# Shaping a nanobody against Piscirickettsia FliL

The target was a flagellar basal body-associated FliL family protein from Piscirickettsia.

Target sequence: MKKVELKESLGYLEFDPPFTLRFLDASGRYQLLRLDFALAFQPKADYPKLLSKMPEMRHEVLSAIHNFTSNELATTSGRQKLKGELLAKMRKITKPVLKGQGQIKFVLITFMVMQ

Starting nanobody, numbered sequentially along its chain: QVQLVESGGGLVQAGGSLRLSCAASGSISNILLMGWYRQAPGKQRELVAAIDMYDTTSYADSVKGRFTISRDNAKNTVYLQMNSLKPGDTAVYYCNLLIPRGRRRYEYWGQGTQVTVSS

Folding the sequences together gives this model.
């Protein structure tokens, strides 16, 4: 019988509240963007360490989103680029508290809408 | 609840290919993330590949360029195409789903499928 994983699975840290921004798109119209993110990380016990960095992480997420247009974020390639940039930034911010023992594995978009 | 059925594992020679499938059924609503993990004997489980509801993907460094994750939007099925297989890819591969239930996120795991790569 295969043992289901002991749930040494990833921990998830959600950015709450979600990110809501207004963008001026390429045609000069306002777009409302709502984005929910989570960080997947291991081991799960590192949750409090990551949470201690939430203000700095939120600042960097906002900064990163503003470097993208709504048209870019509407594409798979644009979303992939944003997630890659966020992953690098989150790893840099959290490295001191994770002390080489833990790692952020990926950034997950849990909700997105543009209007 | 949710049931996950993996298939496609087996024995293959180094340099060969396999395609894993994972079909999800049961009480499925929104799937935030579908993915593949693997565990070799004596090692910790590691993420291999994941795809989210917006079709963005993540890969372990050890498999980038060789493995491709994809999904069938209509069938709640995730696939892992594994090319250029190496003996180091030998492991039990587990399918994983992340599903929201209210404000909580639940992980569901398959029973696993063995992949063995011989030299």
């Amino acid at each position: 019988m295969k043992k289901v994983e002991l749930k040494e699975s990833l921990g998830y840290l959600e950015f709450d509240p979600p990110f809501t921004l207004r963008f001026l798109d390429a045609s000069g119209r306002y777009q409302l963007l709502r984005l929910d993110f989570a960080l997947a990380f291991q081991p799960k016990a590192d949750y409090p360490k990551l949470l201690s960095k939430m203000p700095e992480m939120r600042h960097e997420v906002l900064s990163a989103i503003h470097n993208f247009t709504s048209n870019e974020l509407a594409t798979t390639s644009g979303r992939q680029k944003l997630k890659g940039e966020l992953l690098a930034k989150m790893r840099k911010i959290t490295k001191p508290v994770l002390k080489g023992q833990g790692q952020i594995k990926f950034v997950l978009i849990t909700f997105m809408v543009m209007q | 609840q949710v049931q996950l059925v993996e298939s496609g594992g087996g024995l293959v020679q180094a340099g060969g290919s396999l395609r894993l499938s994972c079909a999800a059924s049961g009480s499925i609503s929104n799937i935030l993330l579908m993915g593949w993990y693997r565990q070799a004997p004596g090692k910790q489980r590691e993420l291999v590949a994941a795809i989210d509801m917006y079709d963005t993907t993540s890969y372990a460094d050890s498999v980038k360029g060789r493995f491709t994750i994809s999904r069938d939007n209509a069938k709640n099925t995730v696939y892992l195409q594994m090319n250029s297989l190496k003996p180091g890819d030998t492991a039990v591969y587990y399918c994983n789903l992340l599903i929201p239930r209210g404000r909580r996120r639940y992980e569901y795991w398959g029973q696993g499928t063995q992949v063995t790569v011989s030299s």

All structures and binding effects described here were predicted by computation, not measured in experiments.

## CDR1 and the target's strands

The first design made the change L32Y in CDR1, where leucine rested against the target's Thr110. The change was predicted to be roughly neutral for binding, so the starting nanobody remained the baseline. The binder shifted, tyrosine only grazed Thr110, and neighboring Leu33 lost contact with the target's Phe106. The larger ring apparently added nothing useful.

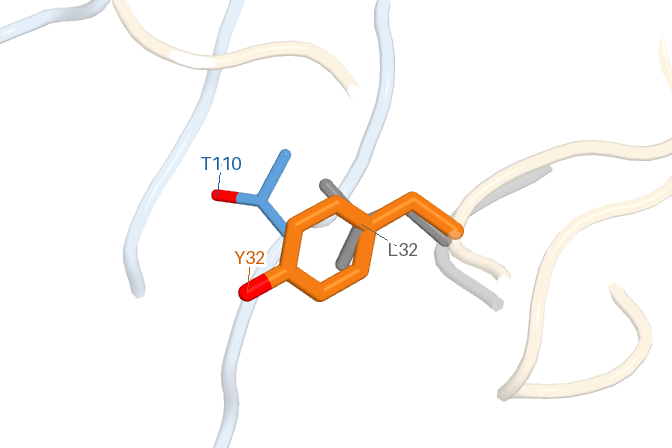
L32Y beside target Thr110, with the old side chain gray, the new one orange and the target blue. These views use one predicted model apiece and draw its polar contacts as dashes; only those that persist from model to model count as bonds in the text.

Next, L33D replaced the CDR1 leucine that lay against the target's Phe106 and Leu108. Predicted affinity fell relative to the baseline. No reliable bound arrangement emerged, plausibly because a charged group paid too much to shed its water against hydrophobic side chains.

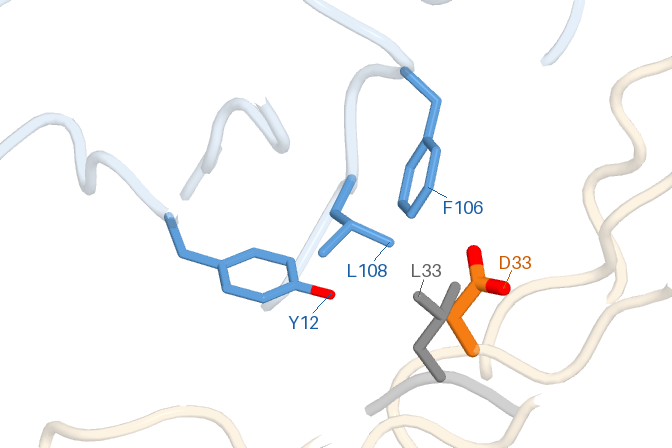
L33D with target Tyr12, Phe106 and Leu108.

## CDR2 and CDR3 across helix and strands

Y54W enlarged a CDR2 tyrosine that touched the target's Arg79, Ile109, Phe111 and Met112. The swap was expected to leave an about equally good binder and was not kept. Tryptophan touched the same residues, while a hydrogen bond moved from the backbone of Met112 to that of Ile109, probably an even trade.

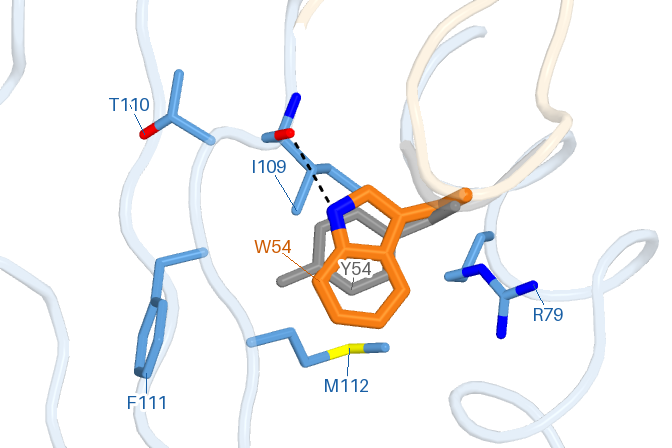
Y54W with target Arg79 and Ile109 through Met112.

P100R altered a CDR3 proline that had no consistent contact with the target. With this change, the binder was expected to bind much more tightly, and the design became the baseline. Arg100 formed a salt bridge with the target's Glu14, suggesting that a long, positive side chain had put an idle position to work.

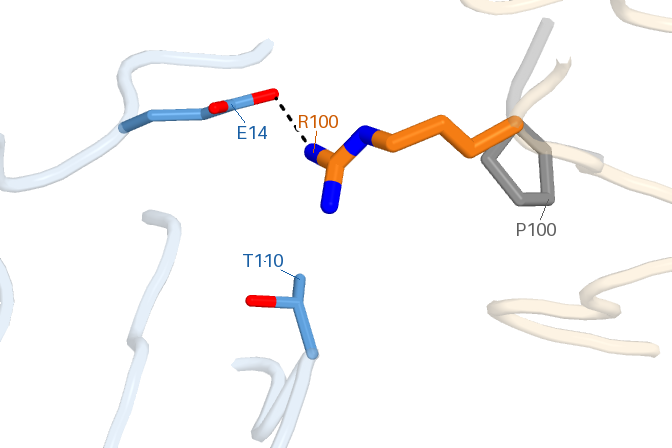
P100R with target Glu14 and Thr110.

D52W replaced the CDR2 aspartate that paired with Lys83 on the target's helix. When it was modeled, the complex was strongly destabilized. The binder could not be placed reliably. Tryptophan removed the charge and added bulk, and either could have been responsible.

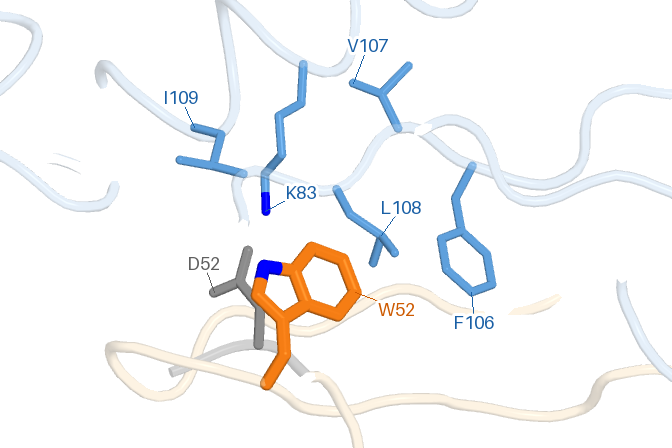
D52W with target Lys83 and Phe106 through Ile109.

## Around the target's Thr110, Phe106 and Thr76

L32V shortened the binder's leucine beside the target's Thr110. For predicted binding, it was harmful. Valine scarcely reached Thr110, and the binder's Tyr37 lost contact with the target's Leu10. Weaker contact with Thr110 was an incomplete explanation, since tyrosine had also loosened it without a clear penalty on the earlier baseline.

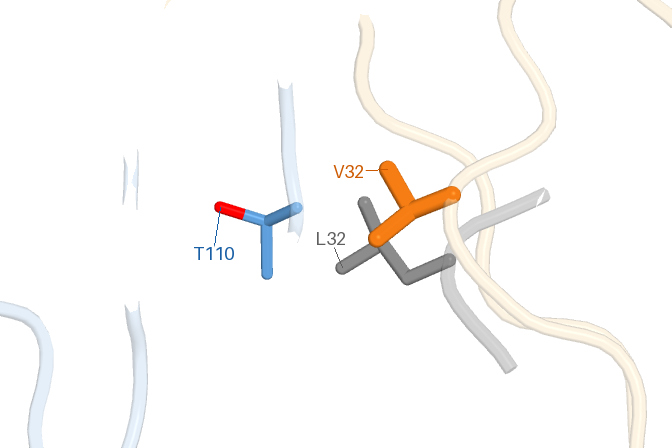
L32V beside target Thr110.

S58I changed a CDR2 serine lying against the target's Phe106. The change was computed to be about neutral and was set aside. Isoleucine kept that contact, and the binder's framework residues Arg45 and Trp109 reached the target's Leu6, but the extra packing seemed to count for little.

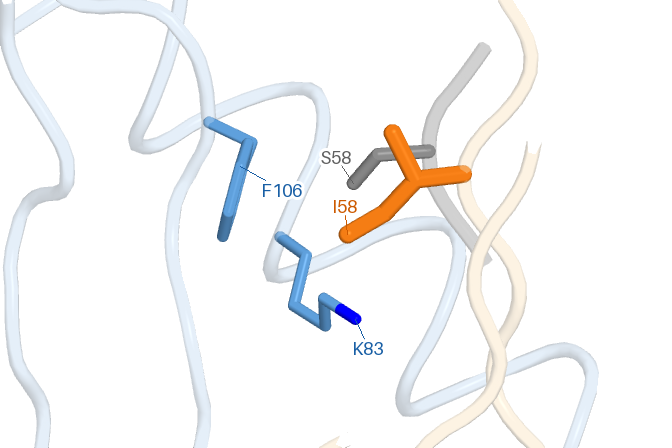
S58I with target Lys83 and Phe106.

D55W replaced a CDR2 aspartate that only brushed Thr76 on the target's helix. For this variant, predicted affinity fell. Tryptophan did no more than brush Thr76 either, though the binder's Arg105 gained packing against the target's Glu14. A large hydrophobic ring with little to cover may have been a liability, but the contacts showed no clear cause.

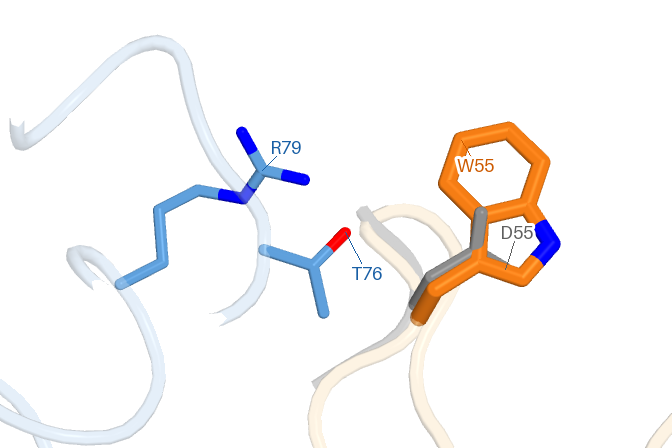
D55W with target Thr76 and Arg79.

L32D put an acid in place of the CDR1 leucine touching the target's Thr110. The swap was predicted to leave a weaker binder. Aspartate hardly met Thr110. Despite gains elsewhere, the binder's Tyr37 and Ser58 lost their respective contacts with the target's Leu10 and Phe106. Valine had also cost the Tyr37 contact, so shorter residues here may have disturbed how the binder sat.

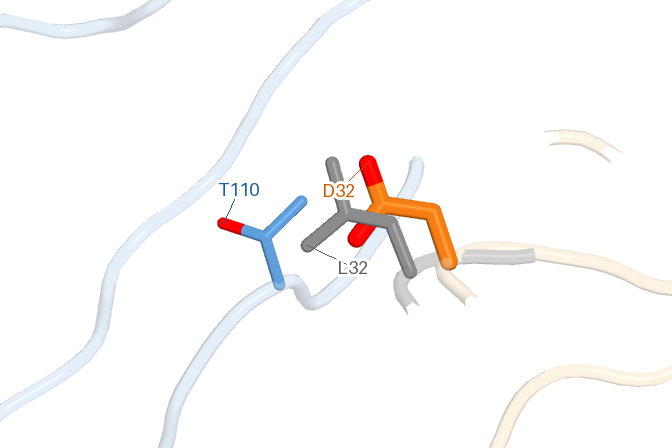
L32D beside target Thr110.

## The helix and the neighboring Phe106 patch

T56N changed a CDR2 threonine that lay against the target's Arg79, Gln80 and Lys83 and hydrogen-bonded to Lys83. In the model, the complex was greatly stabilized, and T56N joined P100R in the baseline. Asparagine hydrogen-bonded to the target's Gln80 and touched Phe106 as the binder shifted. Framework residues Tyr37 and Leu47 made new contacts with the target's loop at Ser9 and Leu10, while some older packing disappeared, including that of binder Leu33 with target Leu108. The gain probably reflected this wider rearrangement as well as the new amide.

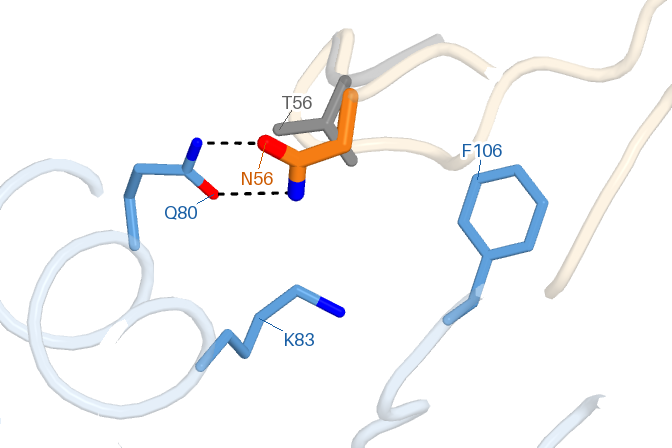
T56N with target Gln80, Lys83 and Phe106, the old binder superimposed on the new pose.

Y54M replaced the CDR2 tyrosine, which now lay along the target's Thr76, Arg79, Gln80 and Lys83 and hydrogen-bonded to Arg79. For predicted binding, this was very harmful. Methionine touched only Arg79 and Gln80, with a backbone hydrogen bond to the latter. Given the earlier tolerance of tryptophan, a broad aromatic face seemed important here.

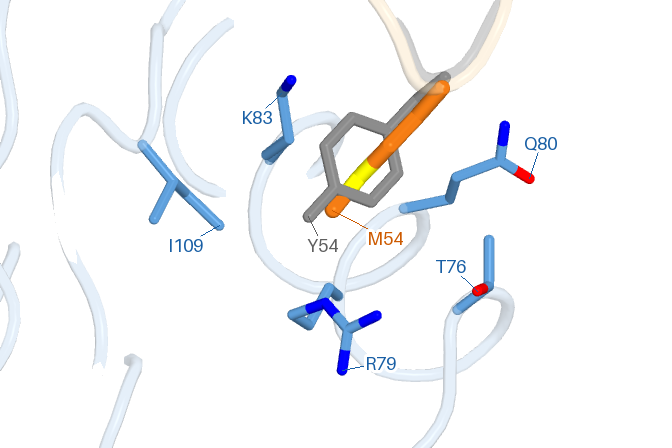
Y54M with target Thr76, Arg79, Gln80, Lys83 and Ile109.

L33F enlarged the CDR1 leucine resting on the target's Phe106. The change was predicted to hurt binding severely. No dependable complex emerged, which suggested that hydrophobicity was not enough and the rigid ring fitted poorly into leucine's space.

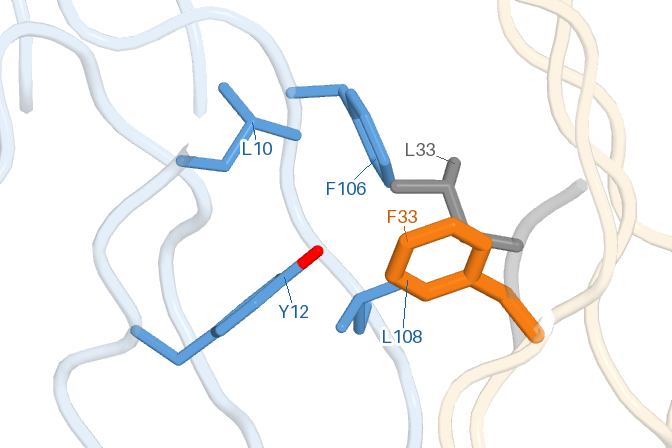
L33F with target Leu10, Tyr12, Phe106 and Leu108.

A50F replaced a CDR2 alanine that also touched the target's Phe106. Computed affinity fell far below the baseline. The binder's placement became uncertain, probably because a gap suited to a methyl group could not hold a ring.

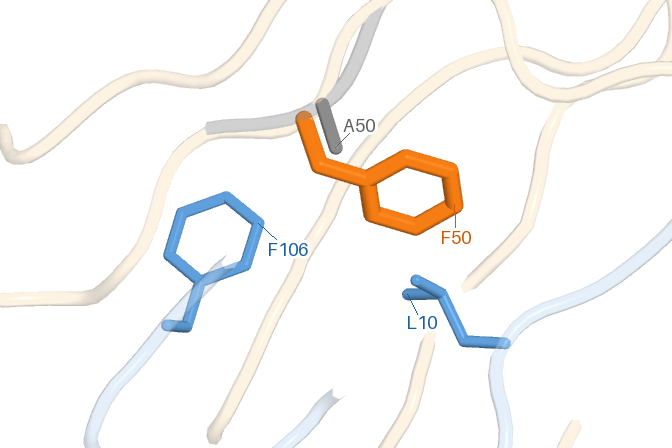
A50F with target Leu10 and Phe106.

D52E lengthened the CDR2 aspartate that bridged to the target's Lys83 and now also touched Phe106. The swap was expected to leave a much weaker binder. As with tryptophan, no trustworthy arrangement was found. Because glutamate kept the charge, the result pointed to a strict limit on size or geometry.

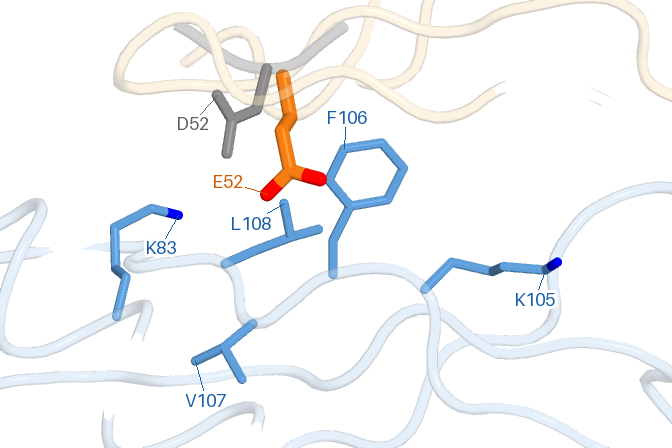
D52E superimposed on the earlier design's pose, with target Lys83 and Lys105 through Leu108.

## The strand surface from Glu14 to Phe106

R105K changed the CDR3 arginine that lay against the target's Tyr12 and Glu14 and formed a salt bridge with Glu14. With this change, the binder was expected to bind less tightly. Lysine kept the salt bridge but lost Tyr12, so charge alone apparently did not account for this position's contribution.

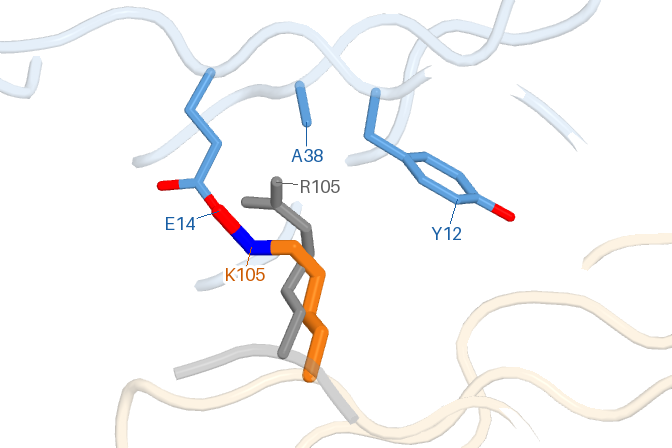
R105K with target Tyr12, Glu14 and Ala38.

R105L replaced that same arginine with an uncharged, branched side chain. When it was modeled, the complex was stabilized, and the change was carried into the baseline. Leucine packed against the target's Glu14 and Thr110, while the binder's Leu33 and Glu107 gained packing against the target's Tyr12. Improved packing may have outweighed losing both the salt bridge and a hydrogen bond from binder Arg100 to the target's Thr110 backbone. Lysine had brought no such compensation.

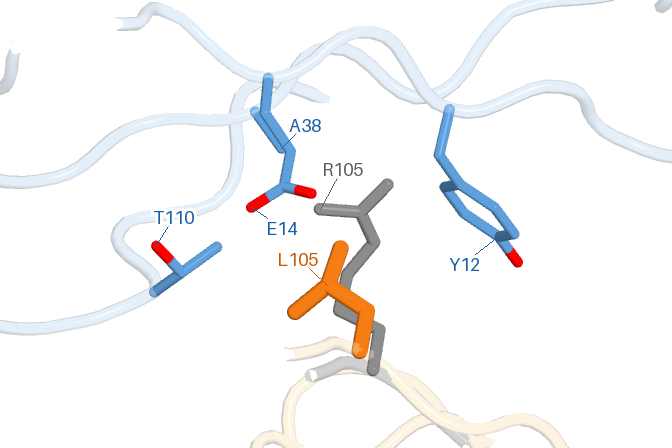
R105L with target Tyr12, Glu14, Ala38 and Thr110.

L33T altered the CDR1 leucine that now touched the target's Tyr12 and Phe106. It was highly detrimental to predicted binding. Threonine met the target's Leu108 instead, the binder shifted, and its Asp52 lost contact with Phe106 and the salt bridge to the target's Lys83. Together with aspartate and phenylalanine, this suggested that both leucine's shape and its hydrophobicity helped seat the binder.

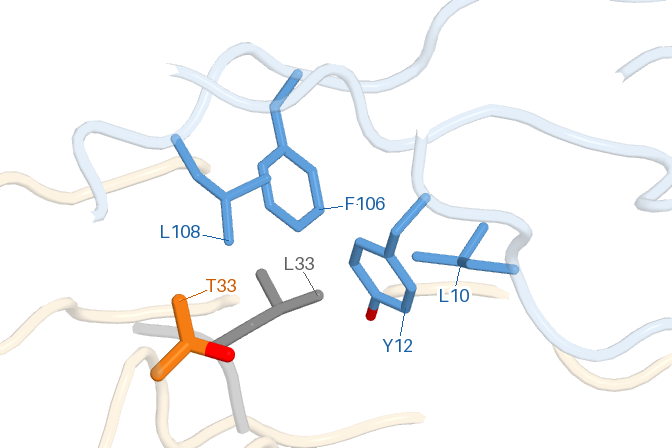
L33T with target Leu10, Tyr12, Phe106 and Leu108.

S58D replaced the CDR2 serine, by then touching the target's Lys105 and Phe106. The change was predicted to be about neutral and was not kept. Aspartate retained both contacts and added a salt bridge to Lys105, whose benefit was perhaps offset by the cost of stripping water from the charges.

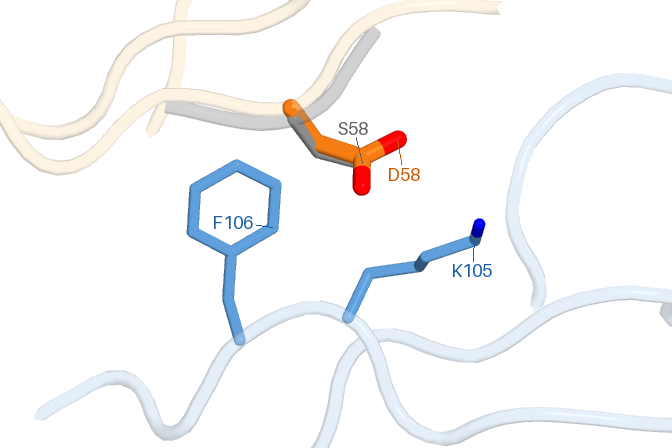
S58D with target Lys105 and Phe106.

## The whole interface

The best design combined P100R, T56N and R105L, and was predicted to bind far better than the starting nanobody, with a confidently modeled interface.

Final sequence: QVQLVESGGGLVQAGGSLRLSCAASGSISNILLMGWYRQAPGKQRELVAAIDMYDNTSYADSVKGRFTISRDNAKNTVYLQMNSLKPGDTAVYYCNLLIRRGRRLYEYWGQGTQVTVSS

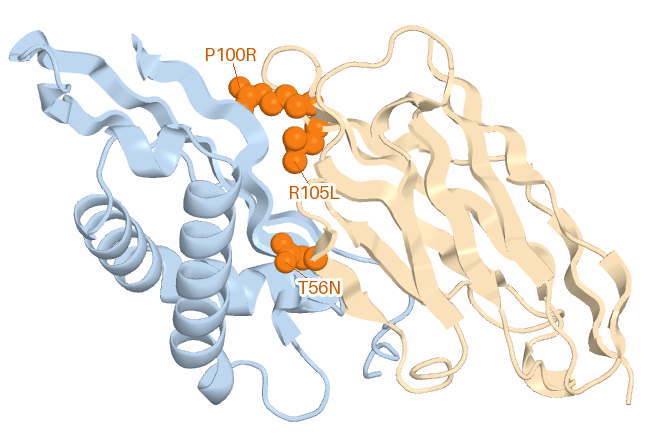
The final complex, with the target pale blue, the binder pale orange and the side chains that differ from the start as orange spheres.

The predictions favored a close fit around the target's Phe106: a medium-sized hydrophobic leucine at binder position 33, a small alanine at 50, and a short acid at 52 to meet the target's Lys83. Along the helix, they favored an aromatic residue at binder position 54 and an asparagine at 56 bonded to the target's Gln80.

In CDR3, they favored leucine over a positive residue at 105, and arginine at 100. In the final model, that arginine paired with the target's Asp36 rather than Glu14, hydrogen-bonded to Thr110 and lay against Phe111, despite the like charge of the target's nearby Arg34.

Binder position 58 tolerated both a hydrophobic and an acidic replacement without clear gain. The predictions argued against shortening the binder's Leu32, placing tryptophan at 55, removing the ring at 54, making 33 polar, or adding bulk at 33, 50 or 52.